The starting design is a 125-residue nanobody modelled against CSON013684, a protein from Culicoides. It sits on a largely helical surface, which it contacts mainly through its CDR1 and CDR3 loops.

Target sequence, possibly one domain of the protein: MLSHKIILLSIIYLSYHIDFSYQSKDKASLKVTNKIYSNLFVRRREEHKHLLQHLKTTDKYEKRYKLIELAFEKIINGLRDSKGTLEDVNYNPGLEFPDDQGITDALAFVLENTCLLSDLILHFPDISYRILKNVRDWKPLLNWCIKYTKQVDQVVDNISMKMLELSYQEINEEERSPEYFNPYLEANQKKQPNQDIRKINEKKPKKKIKKGPQLTGGRSEL

Starting nanobody: QVQLQESGGGLVQAGGSLRLSCAASGRTSMIFAMGWFRKAPGKEREFVAAIRLLDGSIYYADSVKGRFAFSRDNAKNTVYLQMNSLKPEDTAVYYCVAGLSVLAKIDDPNEYNYWGQGTQVTVSS

Residues are numbered sequentially along each chain, without an antibody numbering scheme. In CDR1, the binder's Met30 and Phe32 rest on the target's Phe109. In CDR3, Val102 and Leu103 meet the target's Leu116 and Leu51, while Tyr114 lies against its Asp105. From CDR2, Leu54 reaches the target's Leu70 and Ala71.

All structures and binding effects here are computed rather than measured, and may be mistaken. Each step mutates the current lead, the best design so far.

## Positions 30 and 106

What do leucines in place of Met30 and Ile106 do to binding? They are predicted to enhance it, and this becomes the current lead.

Leu30 keeps methionine's contact with the target's Phe109 and trades Asp105 for Gly78, perhaps fitting the room a glycine leaves. Position 106 makes no steady contact either way. The pose shifts, and the binder's Asp108 gains a salt bridge to the target's Arg43. Neither mutation can claim the gain alone.

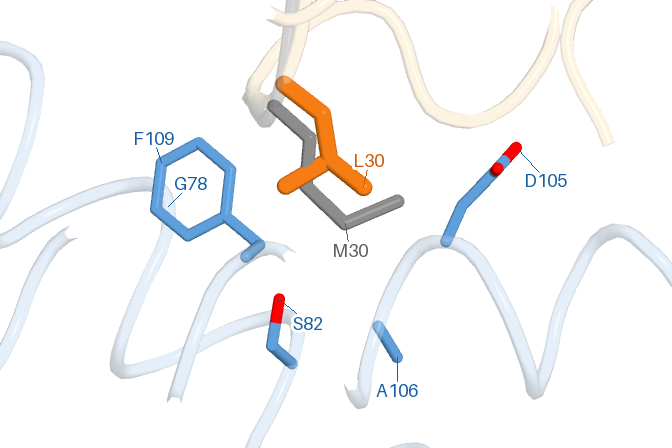
Leucine in place of Met30 near the target's Gly78, Asp105 and Phe109, with the old side chain gray, the new one orange and target residues blue. Dashes in these pictures mark polar contacts in a single prediction; the text goes by what most predictions agree on, which may be fewer bonds.

## Positions 32 and 103

How does binding shift with valine in place of Phe32 and isoleucine in place of Leu103? Predicted binding falls sharply, and the lead stays.

Phe32 lies against the target's Lys74, Ile75 and Phe109, and Leu103 against Glu47 and Leu51. Valine may be too short to replace the ring, but the variant has no reliable pose to confirm this.

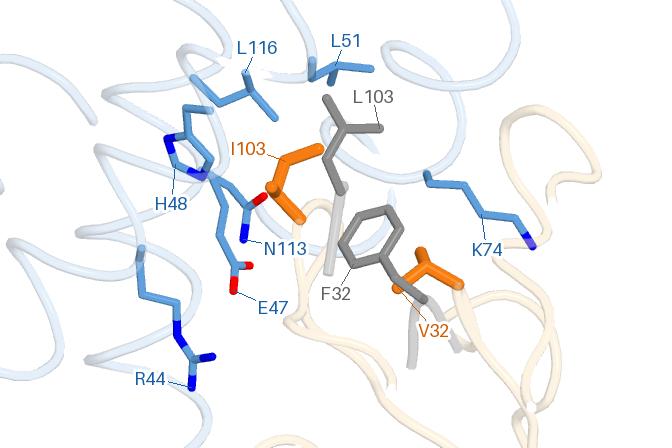
Valine in place of Phe32 and isoleucine in place of Leu103, with the target's Glu47, Leu51 and Lys74.

## Positions 28 and 113

Do leucine in place of Thr28 and tryptophan in place of Asn113 give the target a stronger partner? No, a much weaker one is predicted, so both are dropped.

Thr28 only grazes the target's Lys74, and Asn113 hydrogen-bonds to Gln101 through its backbone. Added bulk might disturb either loop, though the new placement is too uncertain to tell.

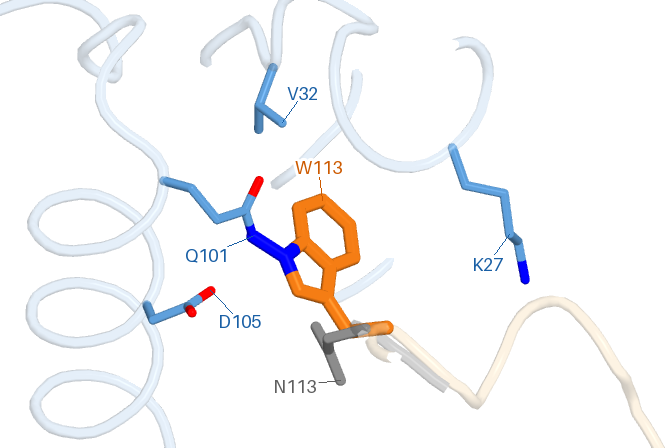
Tryptophan in place of Asn113, near the target's Gln101 and Asp105.

## Positions 30 and 31

What follows from valine in place of Leu30 and asparagine in place of Ile31? Expected binding is greatly reduced, and the lead is kept.

No dependable pose emerges. Valine may fall short of the target's Gly78 and Phe109, while asparagine could unsettle the backbone through which Ile31 bonds to Lys74.

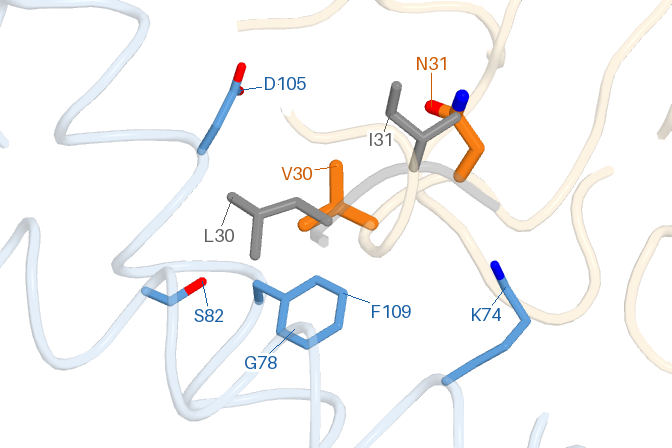
Valine in place of Leu30 and asparagine in place of Ile31, beside the target's Lys74, Gly78 and Phe109.

## Positions 100 and 110

Which way does binding move with tyrosine in place of Leu100 and methionine in place of Asn110? Steeply downward in the prediction, so neither is retained.

Leu100 rests on the target's Asp105, whereas Asn110 just brushes Leu14. Crowding by tyrosine is plausible, but remains a guess without a trustworthy pose.

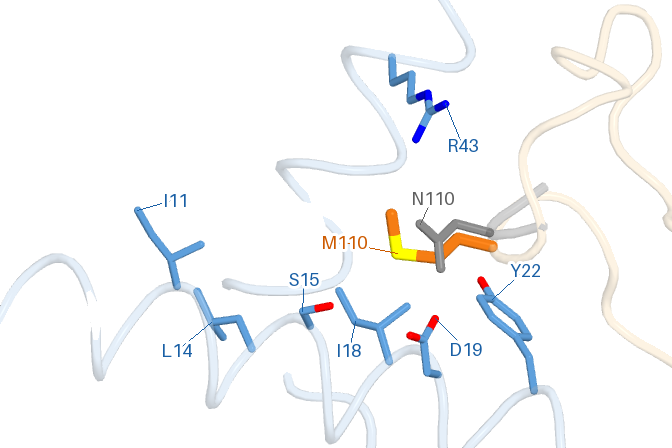
Methionine in place of Asn110, near the target's Leu14, Ile18 and Arg43.

## Positions 30 and 110

Do histidine in place of Leu30 and tyrosine in place of Asn110 make a stronger partner? No, the modelled partner is far weaker, and the lead holds.

Again the nanobody cannot be placed with confidence. A polar ring may suit the target's Gly78 and Phe109 less well than leucine does, though tyrosine could contribute too.

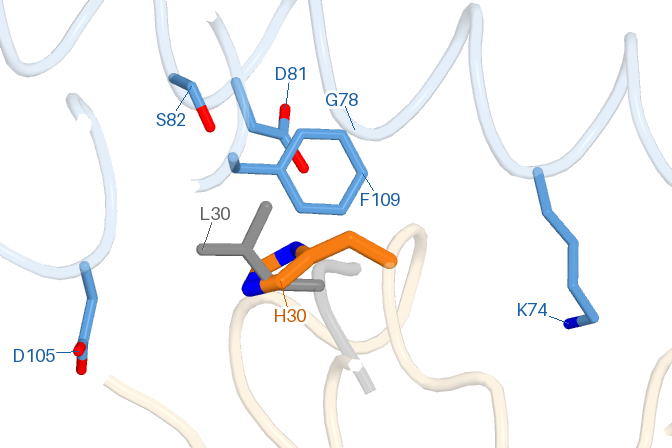
Histidine in place of Leu30, beside the target's Gly78, Asp105 and Phe109.

## Positions 102 and 103

What is the effect of isoleucine in place of Val102 and methionine in place of Leu103? Predicted binding improves, and both join the current lead.

As the pose adjusts, Ile102 keeps the target's Leu116 and also reaches Ile75, while Met103 preserves the contacts with Glu47 and Leu51. Isoleucine's extra carbon may fill this hydrophobic patch better, although it is not tested alone.

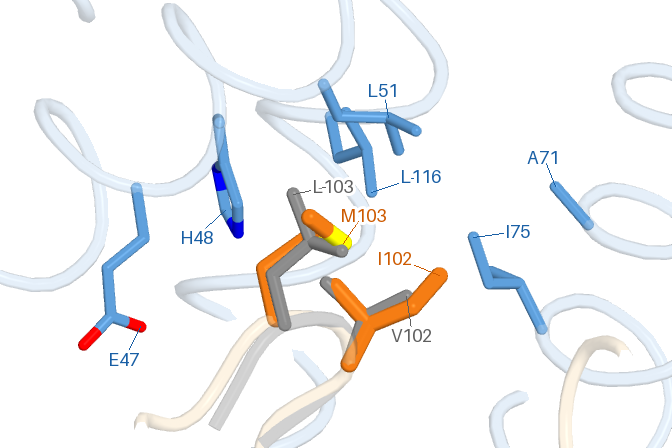
Isoleucine in place of Val102 and methionine in place of Leu103, among the target's Glu47, Leu51, Ile75 and Leu116.

## Positions 32 and 114

How does binding respond to asparagine in place of Phe32 and glycine in place of Tyr114? It is predicted to drop heavily, and the pair is discarded.

Asn32 hardly reaches the target's Lys74 and Phe109, which the ring covered. Glycine gives up tyrosine's packing on Gln101 and Asp105 and its hydrogen bond to Asp105. The pose moves, and the binder's Ser29 loses its backbone bond to Lys74. Removing both rings probably strips away too much contact.

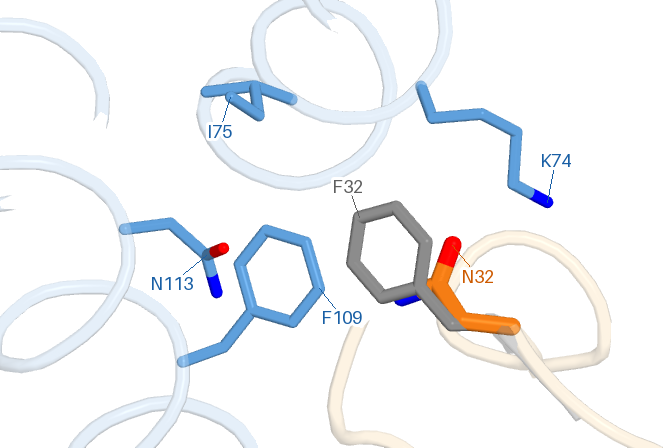
Asparagine in place of Phe32, near the target's Lys74, Ile75 and Phe109.

## Positions 104 and 105

Is the nanobody a stronger partner with isoleucine in place of Ala104 and arginine in place of Lys105? No, a comparable one is expected, so the lead is unchanged.

Ile104 loses alanine's faint touch on the target's Glu47. Arg105, unlike the lysine, forms a salt bridge with Glu47, but it also nears the positive Arg43, and the binder's Ser101 loses its bond to Glu47. These effects may cancel.

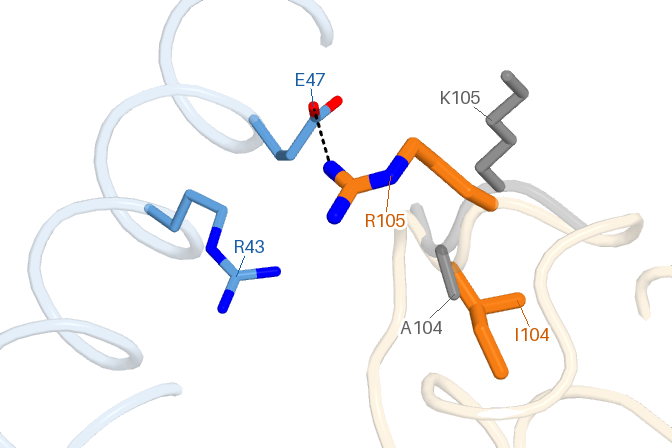
Isoleucine in place of Ala104 and arginine in place of Lys105, by the target's Arg43 and Glu47.

## Positions 31 and 103

What comes of leucine in place of Ile31 and tyrosine in place of Met103? Computed binding is essentially unaltered, and neither is adopted.

Leu31 keeps the bond to the target's Lys74, as befits a backbone contact. Tyr103 stays on Leu51 and exchanges Glu47 for His50. In the shifted pose, the binder's Ile102 gains packing while Tyr114 loses some, apparently an even trade.

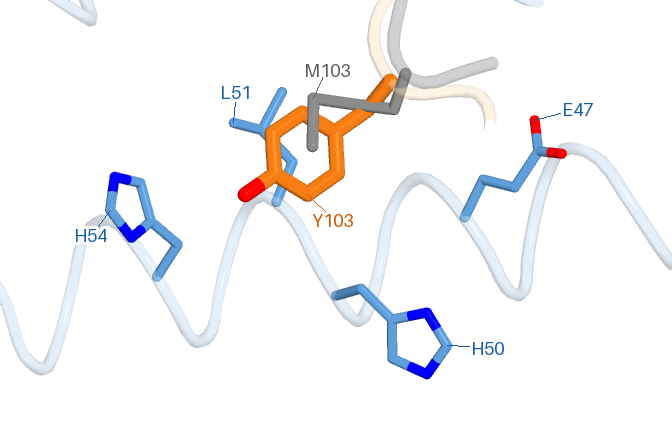
Tyrosine in place of Met103, near the target's Glu47, His50 and Leu51.

## Positions 103 and 110

Does binding shift with histidine in place of Met103 and tyrosine in place of Asn110? Hardly at all in the prediction, and the lead remains.

His103 adds the target's His50 to Glu47 and Leu51, and Tyr110 settles on Leu14, so extra contact need not bring a gain. Tyrosine's acceptance here suggests that His30 drove the earlier loss, though the surrounding sequence differs.

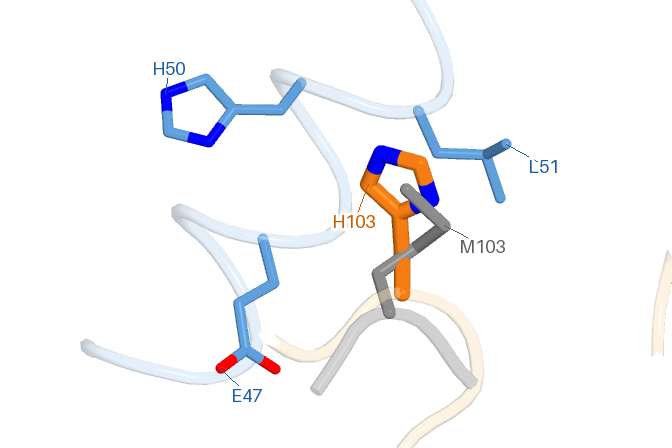
Histidine in place of Met103, beside the target's Glu47, His50 and Leu51.

## Positions 30 and 104

Does the target get a stronger partner from methionine in place of Leu30 and lysine in place of Ala104? No, the two designs are predicted to be about equal, and the lead stands.

Met30 touches the target's Asp105 and Phe109, as leucine now does, but misses Gly78. Lys104 lies on His50 and bonds to Glu47 through its backbone. The pose changes, and the binder's Arg27 loses its salt bridge to Asp81, possibly offsetting the new contacts.

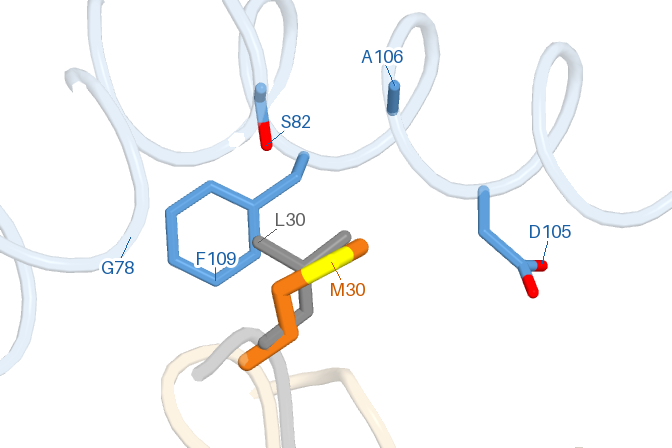
Methionine in place of Leu30, near the target's Gly78, Asp105 and Phe109.

## Positions 33 and 105

What do tyrosine in place of Ala33 and arginine in place of Lys105 mean for binding? The prediction is enhanced binding, making this the current lead.

Position 33 has no steady target contact before or after, and Arg105 merely approaches the target's like-charged Arg43. With the pose shifted, the binder's Ile102 gains Leu51, but Ser101 loses its bond to Glu47 and Glu111 its salt bridge to Arg43. The contacts do not explain the improvement.

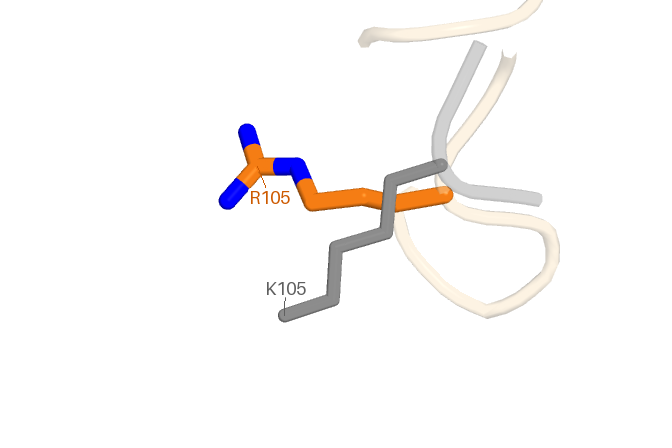
Arginine in place of Lys105, with no target residue close enough to draw.

## Positions 54 and 101

Where does binding go with valine in place of Leu54 and threonine in place of Ser101? It is expected to stay about level, so the lead is retained.

The shorter Val54 keeps the target's Leu70 and Lys74 but lets go of Ala71. Thr101 still rests on Arg44, without serine's hydrogen bond. The binder's Phe32 picks up Ile75 as the pose moves, which may compensate.

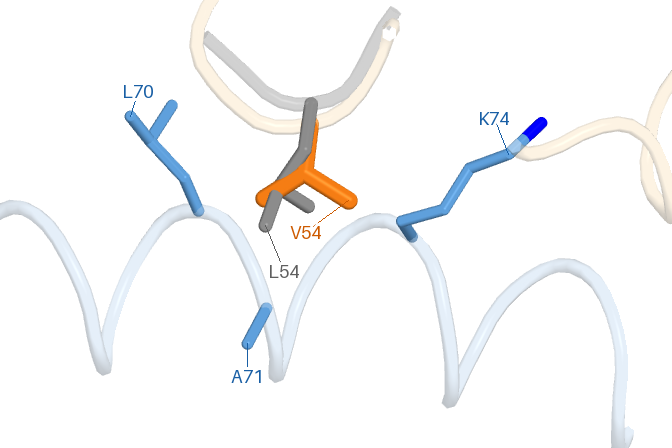
Valine in place of Leu54, by the target's Leu70, Ala71 and Lys74.

## Positions 100 and 114

Do asparagine in place of Leu100 and isoleucine in place of Tyr114 yield a stronger partner? No, predicted binding is far weaker, and both are rejected.

Asn100 leaves the target's Asp105 and only skims Arg44 and Glu112. Ile114 has no lasting contact where tyrosine held Gln101 and Asp105. New hydrogen bonds elsewhere in the shifted pose apparently cannot make up for this.

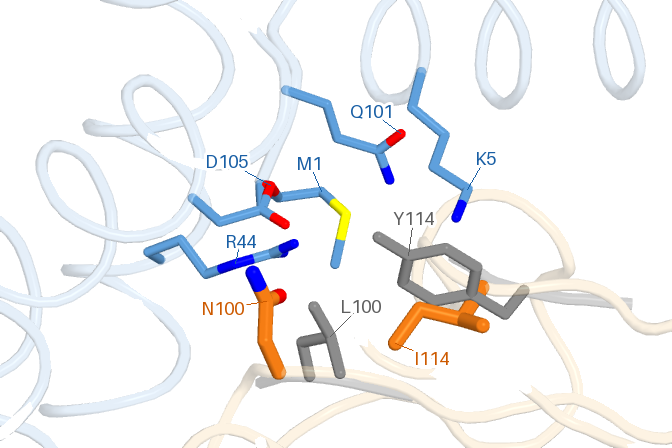
Asparagine in place of Leu100 and isoleucine in place of Tyr114, with the target's Arg44, Gln101 and Asp105.

## Positions 54 and 99

What happens with valine in place of Leu54 and alanine in place of Gly99? Modelled binding is much the same, and the lead carries on.

Val54 again loses the target's Ala71 while the binder's Phe32 gains Ile75. Position 99 stays out of steady contact. The repeat suggests that position 54 tolerates a smaller hydrophobic residue.

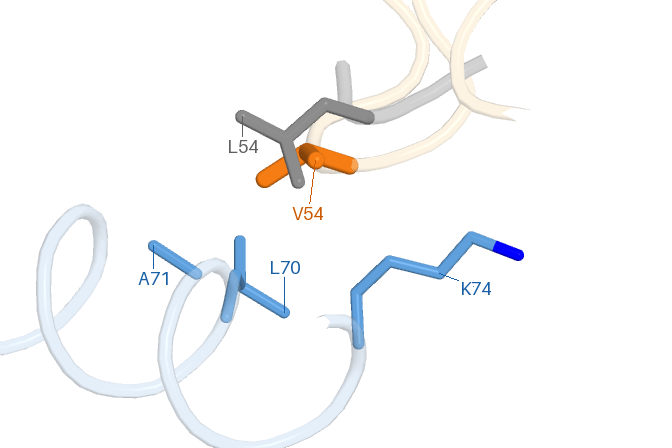
Valine in place of Leu54, facing the target's Leu70, Ala71 and Lys74.

## What this target wants

The best design carries Leu30, Tyr33, Ile102, Met103, Arg105 and Leu106. It is predicted to bind far better than the start, with a confidently modelled interface.

Its sequence: QVQLQESGGGLVQAGGSLRLSCAASGRTSLIFYMGWFRKAPGKEREFVAAIRLLDGSIYYADSVKGRFAFSRDNAKNTVYLQMNSLKPEDTAVYYCVAGLSIMARLDDPNEYNYWGQGTQVTVSS

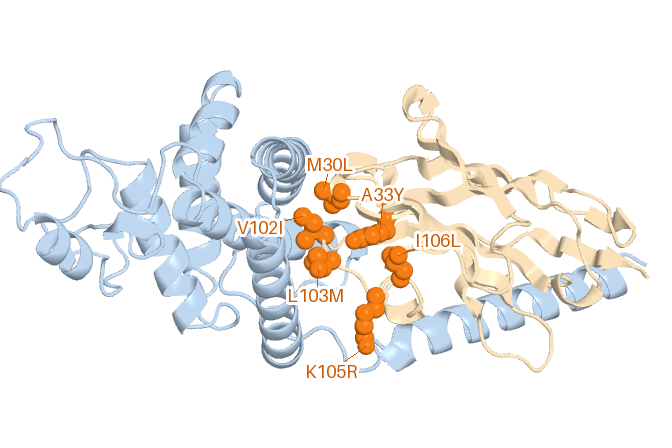
The final complex, with the target pale blue, the binder pale orange and side chains that differ from the start as orange spheres.

The predictions favor hydrophobic side chains at the core of the binder's interface: leucine or methionine at 30 and phenylalanine at 32 against the target's Phe109, and isoleucine at 102 against its Leu51 and Leu116. They also favor keeping the binder's Leu100 and Tyr114 on the target's Asp105. Polar contacts complete the site, with the binder's Arg27 and Ser29 bonding to the target's Asp81, and its Ser101 and Glu111 to the target's Arg44.

There is more freedom at binder position 103, where methionine, tyrosine and histidine score alike in the predictions, and at 54, which takes leucine or valine. Tyr33, Arg105 and Leu106 come along with improvements but have no clear role.

The predictions argue against valine or histidine at 30, losing the rings at 32 and 114, replacing Leu100, and adding bulk at both 28 and 113. Each of these warnings comes from paired mutations, so the blame on any single position remains an inference.